Substitutions in a nanobody against a DUF72 protein

The target is a DUF72 domain-containing protein from Actinomycetota.

Target sequence: MVATTASVTGAYVGTSGFSYPSWRGGFYPAEAKPKEFLERYAEALPSVELNNSFYRLPSEAQFESWAARTPTEFKFAVKMSRQITHGGRFDLIPTFCERTRILGERLGPIRLQFPENRQRDDGMLRLVLDSLDPELEYAFDLRHESWDSAPVPVRVNSVDADASFRYLRFRDPPYDDDALEALADRIRPLLAEGIRVYAYFKHEDEPSAPQYAKQLLELLR

Starting nanobody, numbered sequentially rather than by an antibody scheme: QVQLQESGGGLVQAGGSLRLSCAASGRIFDSYVIGWFRQAPGKEREFVAAIILGDGSTNYADSVKGRFTISRDNAKNTVYLQMNSLKPEDTAVYYCAAADINSDDGKYSYWGQGTQVTVSS

Backbone model:
């Protein structure tokens, strides 16, 4: 019998990335090979935030492999490539979106992170929004304060949205029991309203992040 | 806590080849990307190529595709940039840099000192 992933309807909790050899002997078996990591990760957790897509657009074959190696219910959040968000190649948005659709039911939100020093530019935002595939879900990671009042559909780490999902990133380890309970308190009302929540813990060399994710899922049951 | 040292720069005739090396030490993980950047006098630093250490996937600037190849030697913690069919426009100081692909800002946090490449016509 395969180990059962902790499951909470509408809660897609996991880590930023999964492919970490330093997690051998803890989260992964001591002798696990990198080619085995995704399947083993998906046995324990229902979702992962993919960030390697920032550095290159994954091939069709790579997306097909990720889909084949995970249960249908598993969700991949996918970071949009830097040549789009940082390099201004907005003409590549349709190709990026088309490739992520290979994940099918496994596709979670696409996260768009703009440079920390990028000031608000409503013309750029309109062009980006017009280029996005309207059938997919997007979370905007806007770091410069000039964006604070900008009308984006979902803002990373904001629970204040008119959307059917929220996107949370937890970047301040360590998380003790009280901290995890506080995170659960933020999430429970959203789940009760039927809002899906995608939430990802920062990678650490120690396999703490996947343990935090498991504990949070238990608290959300 | 990552240290990077470039080598292999020099003077070469147009059409020639050079191989740059980036030796990495310290806590290097499979989640790291190693990239090459270059800066010509009076110009902004520009991306050249990158390799993700965990899966070996690569990415190239359009200006170098087909001419440059990035690779790694797993045993020596070294990343190479093979530069073929060099042009005078490739003249620059070349830097290697490292980033964690999961960092919040997507920035290359560690930089080497640079190595000069000069391509004469």
């Amino acid at each position: 019998m395969v180990a059962t992933t902790a499951s909470v309807t509408g809660a897609y909790v996991g880590t930023s990335g999964f492919s970490y050899p330093s997690w051998r002997g803890g989260f992964y078996p001591a002798e696990a090979k990198p080619k085995e990591f995704l399947e083993r990760y998906a046995e324990a957790l229902p979702s992962v935030e993919l960030n390697n897509s920032f550095y290159r657009l994954p091939s069709e074959a790579q997306f097909e492999s990720w889909a084949a190696r995970t249960p249908t219910e598993f969700k991949f959040a996918v970071k949009m490539s830097r040549q789009i968000t940082h390099g201004g190649r907005f003409d590549l948005i349709p190709t990026f979106c088309e490739r992520t659709r290979i994940l099918g039911e496994r596709l979670g939100p696409i996260r768009l992170q703009f440079p920390e020093n990028r000031q608000r530019d409503d013309g750029m935002l309109r062009l980006v929004l017009d280029s996005l595939d309207p059938e997919l879900e997007y979370a905007f990671d806007l770091r410069h304060e000039s964006w604070d009042s900008a009308p984006v559909p979902v803002r990373v780490n904001s629970v204040d949205a008119d959307a059917s999902f929220r996107y949370l990133r937890f970047r301040d380890p360590p998380y003790d029991d009280d901290a995890l309970e506080a995170l659960a308190d933020r999430i429970r009302p959203l789940l009760a309203e039927g809002i899906r929540v995608y939430a990802y813990f920062k990678h650490e060399d120690e396999p703490s992040a996947p343990q935090y994710a498991k504990q949070l899922l238990e608290l959300l049951r | 806590q990552v240290q990077l040292q470039e080598s292999g720069g020099g003077l070469v005739q147009a059409g020639g080849s050079l191989r740059l090396s980036c030796a990495a030490s310290g806590r290097i993980f499979d989640s790291y990307v190693i990239g090459w950047f270059r800066q010509a006098p009076g110009k902004e630093r520009e991306f050249v190529a990158a390799i993700i250490l965990g899966d070996g996937s690569t990415n190239y600037a359009d200006s170098v595709k087909g001419r440059f190849t990035i690779s790694r030697d797993n045993a020596k913690n070294t990343v190479y940039l093979q530069m073929n069919s060099l042009k005078p426009e490739d003249t620059a100081v070349y830097y290697c840099a490292a980033a964690d692909i999961n960092s919040d800002d997507g920035k290359y946090s560690y930089w080497g000192q640079g190595t000069q490449v000069t391509v004469s016509s």

All structures and outcomes here are model predictions, and none comes from an experiment.

The first candidate makes A99P and I101F in CDR3 of the starting nanobody, our initial template. Predicted binding is greatly reduced. In the template, A99 grazes target Y55 and I101 rests against target N52 and Y55, whereas the candidate cannot be placed reliably. Proline may distort the loop, or the phenyl ring may be too big.

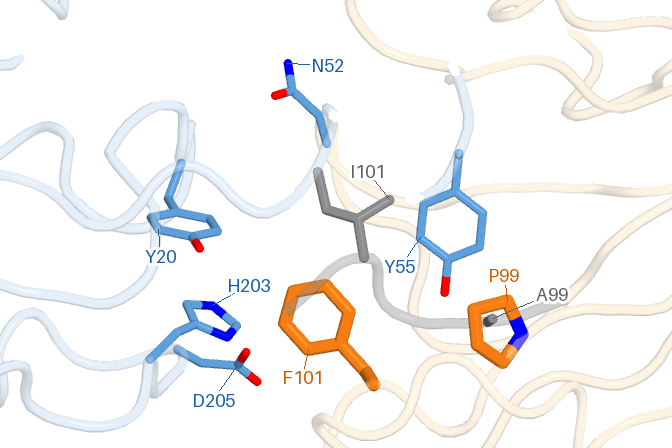
A99P and I101F overlaid on the template's pose near target N52 and Y55, with old side chains gray, new ones orange and target residues blue. Here and below, any dashes link polar atoms that lie close in one sampled model; the discussion ignores those that don't recur across predictions.

With S31R and V33F in CDR1, the modelled interface deteriorates sharply. S31 originally brushes target Y20, and V33 lies against target Y55. No dependable pose emerges, so crowding of these tyrosines by the larger side chains is only a guess.

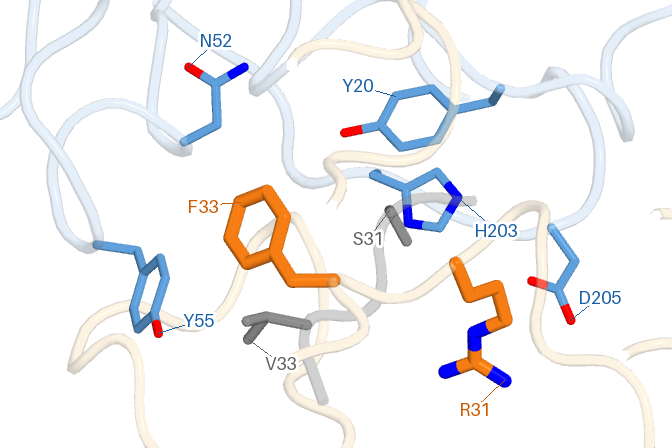
S31R and V33F with target Y20, N52 and Y55.

D104E and G106M, both in CDR3, are expected to hurt badly. D104 forms salt bridges with target R169 and R171, and its backbone hydrogen-bonds to target Q113 and R143. G106 sits at the edge of target F54, Y55 and K79. The candidate's placement is uncertain. Since glutamate keeps the charge, its extra length or the methionine's bulk is the likelier problem.

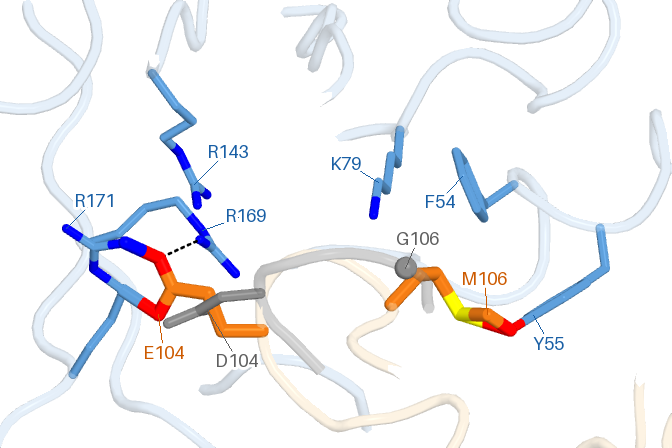
D104E and G106M among target F54, Y55, K79, R143, R169 and R171.

Pairing D104I with K107Q gives a candidate far inferior by the score. Isoleucine cannot pair with the target arginines, and glutamine cannot reproduce the salt bridge from K107 to target E116. Losing both charges plausibly explains why no convincing complex forms in the model, though their shares cannot be separated.

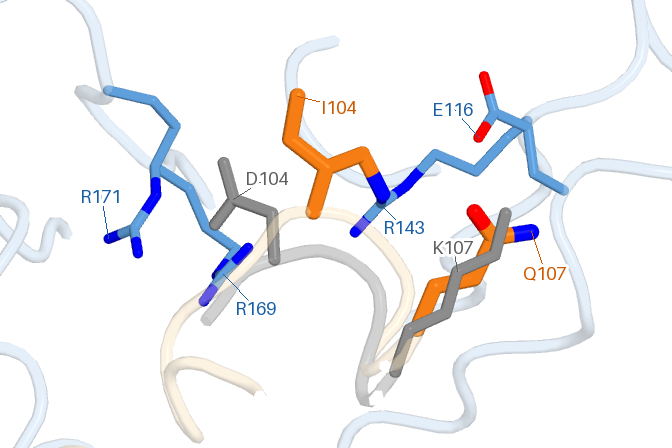
D104I and K107Q with target E116, R143, R169 and R171.

Next come S57R in CDR2 and N102G in CDR3, and predicted binding is much reduced. S57 lies against target R56, while N102 hydrogen-bonds to target Y20 and N51 and, through its backbone, to target R171. There is no trustworthy new pose to inspect. Arginine could repel target R56, and glycine gives up the amide's bonds and may loosen the loop.

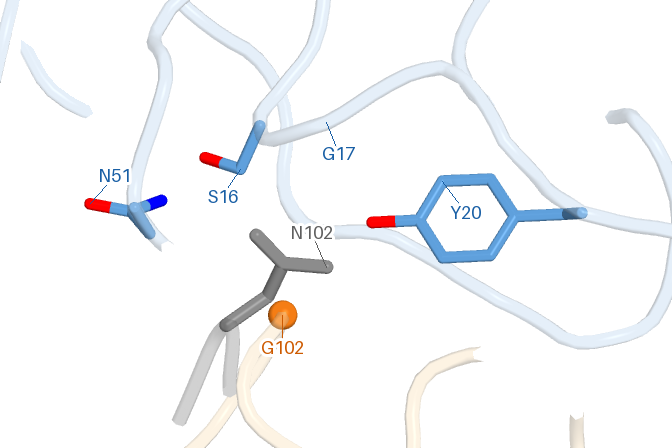
N102G overlaid on the template's pose beside target S16, G17, Y20 and N51.

F29D in CDR1 with I101V in CDR3 is expected to help a great deal. F29 only skims target D205, and D29 has no stable partner. V101 retains isoleucine's packing against target N52 and Y55 and adds target N51. In CDR2, I52 now meets target R56, and D55 forms a salt bridge with that arginine. The smaller valine may let the nanobody seat better, but neither substitution is tested alone. This candidate becomes the template.

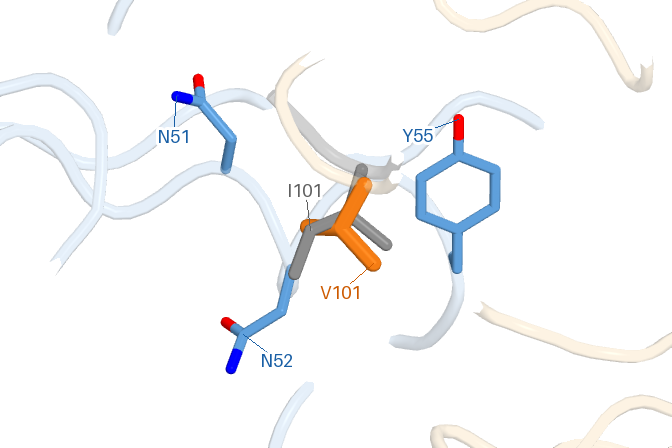
I101V beside target N51, N52 and Y55.

After R27N in CDR1 and D105E in CDR3, the modelled interface deteriorates severely. N27 loses arginine's salt bridge to target D205. D105 lightly touches target Q113 and R143, whereas E105 brushes target Q113 and E116, a fellow acid. The I52 and D55 contacts with target R56 also vanish, as does a hydrogen bond from N59 to the backbone of target Y55. Poorer charge matching is a reasonable reading.

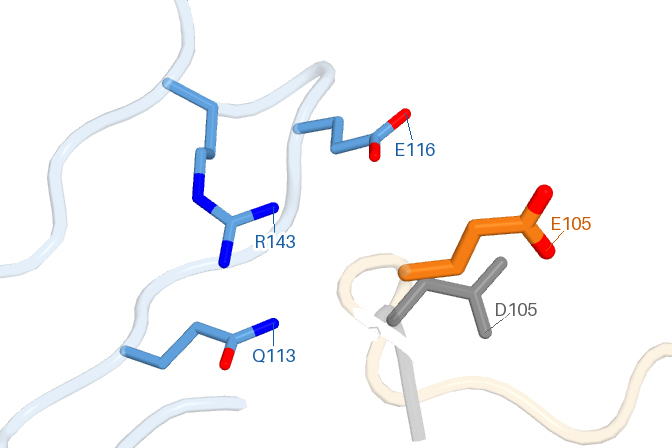
D105E near target Q113, E116 and R143.

The candidate carrying S31N in CDR1 and A99V in CDR3 is superior by the score. N31 stays against target Y20 and adds a hydrogen bond to the backbone of target S19, probably thanks to its longer reach. V99 meets target Y55 as alanine does, with more nonpolar surface to offer. Among other shifts, D100 gains a hydrogen bond to target Y20 and D62 loses a salt bridge to target R89. Both substitutions join the template.

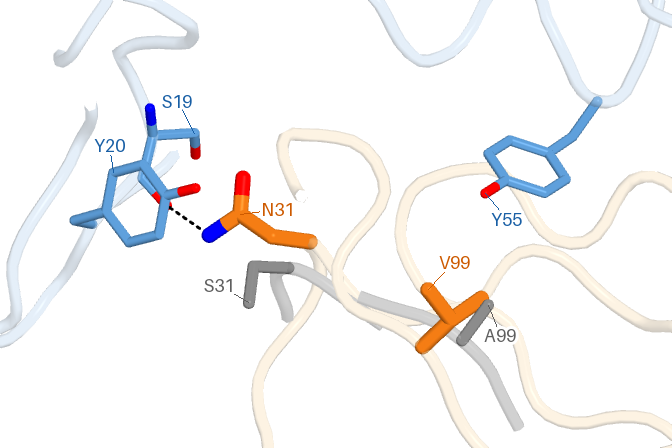
S31N and A99V with target S19, Y20 and Y55.

D29Y and V101L leave predicted binding greatly reduced. In this template D29 rests on target P21, and V101 on target N52 and Y55, but the candidate has no well-defined docking position. Leucine branches farther from the backbone than valine and may fit poorly, or a ring at position 29 may be unwelcome.

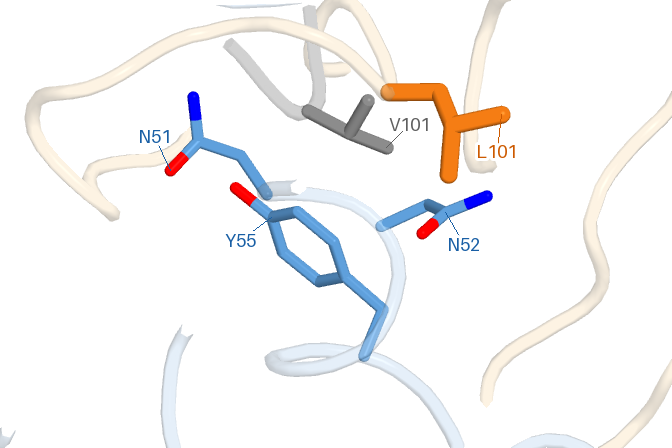
V101L beside target N51, N52 and Y55.

With S57G in CDR2 and D100E in CDR3, the modelled interface improves. Glycine surrenders serine's hydrogen bond to target R56, and E100 keeps aspartate's hydrogen bonds to target Y20 and H203, so the local contacts do not explain the gain. Elsewhere, I52 picks up target N52 and the N102 backbone bonds to target R171, while some contacts from R27, D29 and N59 fade. The loops may be settling differently. The template takes on both substitutions.

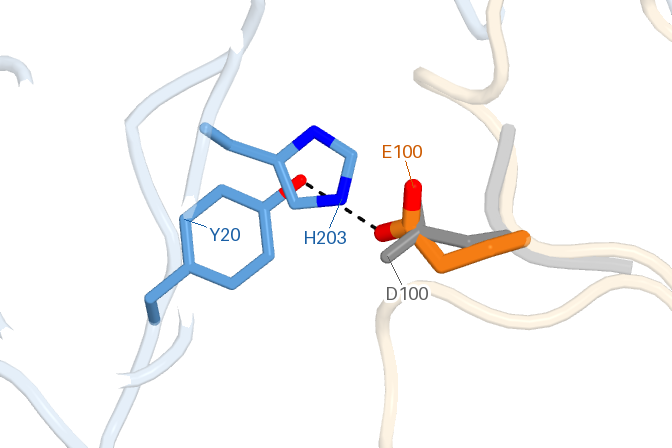
D100E with target Y20 and H203.

D55S in CDR2 plus G106S in CDR3 is far inferior by the score. The salt bridge from D55 to target R56 becomes a simple hydrogen bond. S106 reaches target F54 and Q113 but lacks glycine's backbone hydrogen bond to target Y55. The bonds from E100 to target Y20 and from N102 to target R171 also go, suggesting that CDR3 shifts.

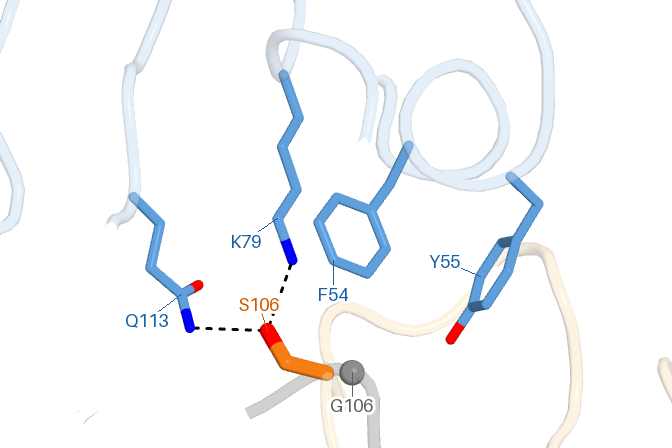
G106S among target F54, Y55, K79 and Q113.

For V101I and K107R, predicted binding is essentially unchanged. I101 covers target N52 and Y55 as valine does, and also target N51. R107 loses lysine's salt bridge to target E116, and D105 comes close to that acid while gaining a backbone bond to target Q113. Gains and losses may cancel, and isoleucine appears tolerable here. The template keeps V101 and K107.

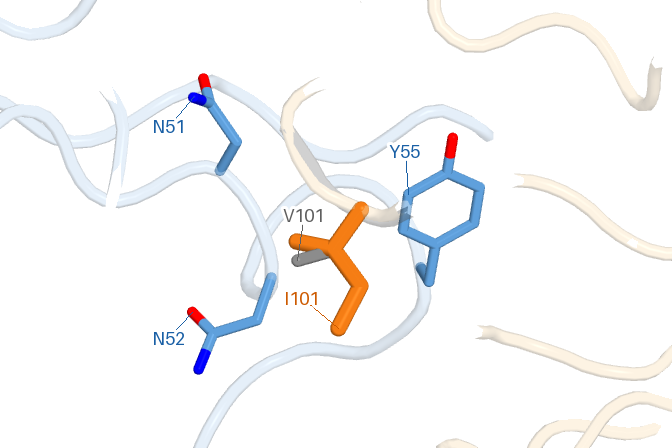
V101I beside target N51, N52 and Y55.

S103L and G106D in CDR3 are expected to hurt. Position 103 makes only glancing contacts either way, including with target R171. D106 lies against target F54 and hydrogen-bonds to target R82 and H86, yet the backbone bond to target Y55 is again missing. The new contacts may not compensate for a loop shape that glycine permits.

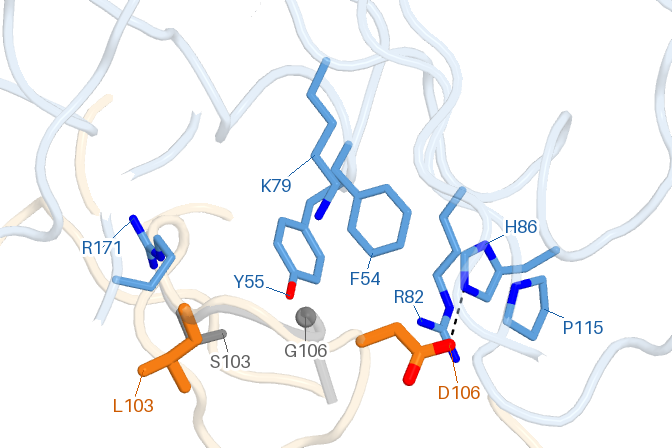
S103L and G106D with target F54, Y55, K79, R82, H86 and R171.

When D29S accompanies E100D, the modelled interface deteriorates. Either residue at 29 just grazes target P21. The shorter D100 still bonds to target Y20 but no longer packs against it or bonds to target H203, and the N102 backbone releases target R171. This suggests that glutamate's reach is useful, although D29S may contribute.

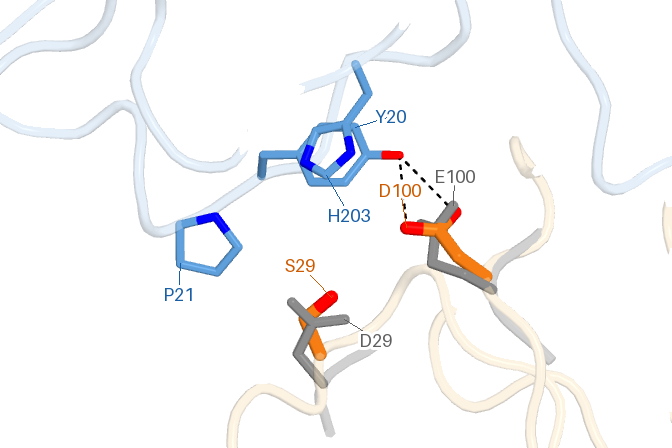
D29S and E100D with target Y20, P21 and H203.

N31S with N102S is about level with the template by the score. S31 stays against target Y20 without the bond to target S19. S102 trades asparagine's network with target S16, G17, Y20, N51 and R171 for packing against target Y20 and H203 and a hydrogen bond to the latter. E100 and G106 lose hydrogen bonds too, while D29, N59 and V101 gain packing. The contacts do not readily explain so little change, and the template stays as it is.

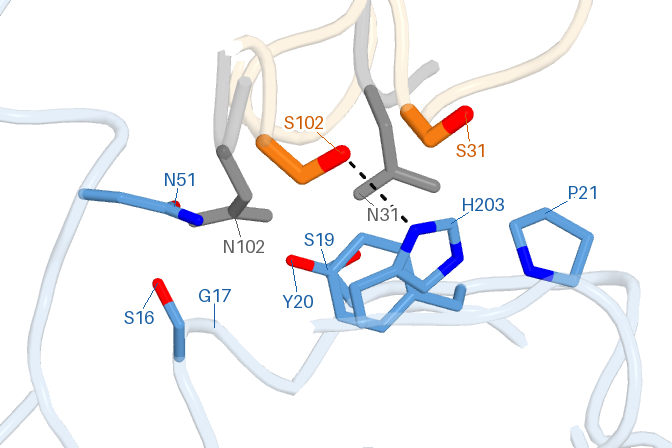
N31S and N102S with target S16, G17, S19, Y20, N51 and H203.

The best design overall carries F29D, S31N, S57G, A99V, D100E and I101V. Its interface is confidently modelled, and predicted binding is greatly improved over the start.

Final nanobody: QVQLQESGGGLVQAGGSLRLSCAASGRIDDNYVIGWFRQAPGKEREFVAAIILGDGGTNYADSVKGRFTISRDNAKNTVYLQMNSLKPEDTAVYYCAAVEVNSDDGKYSYWGQGTQVTVSS

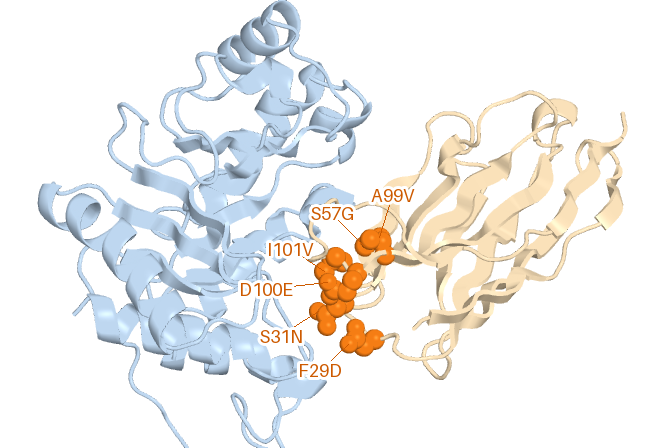
The whole final complex, with the target pale blue, the nanobody pale orange and side chains that differ from the start as orange spheres.

For this target, the predictions favor modest aliphatic side chains around target Y55, supplied by binder V33, I52, V99 and V101, with isoleucine apparently acceptable at 101. They also favor matched charges: binder D104 against target R143, R169 and R171, binder D55 against target R56, and binder R27 against target D205. Binder K107 pairs with target E116, though one candidate loses that bridge at no net cost.

Near target Y20 and H203, the predictions prefer polar binder residues, with glutamate at 100 and asparagines at 31 and 102, where a pair of serines does about as well. Glycine is the safest choice at binder 106. Since every substitution comes paired with another, the cautions are inferences: avoid bulky side chains around target Y55, proline at binder 99, any side chain at 106, and removing the charges at 27, 55 or 104.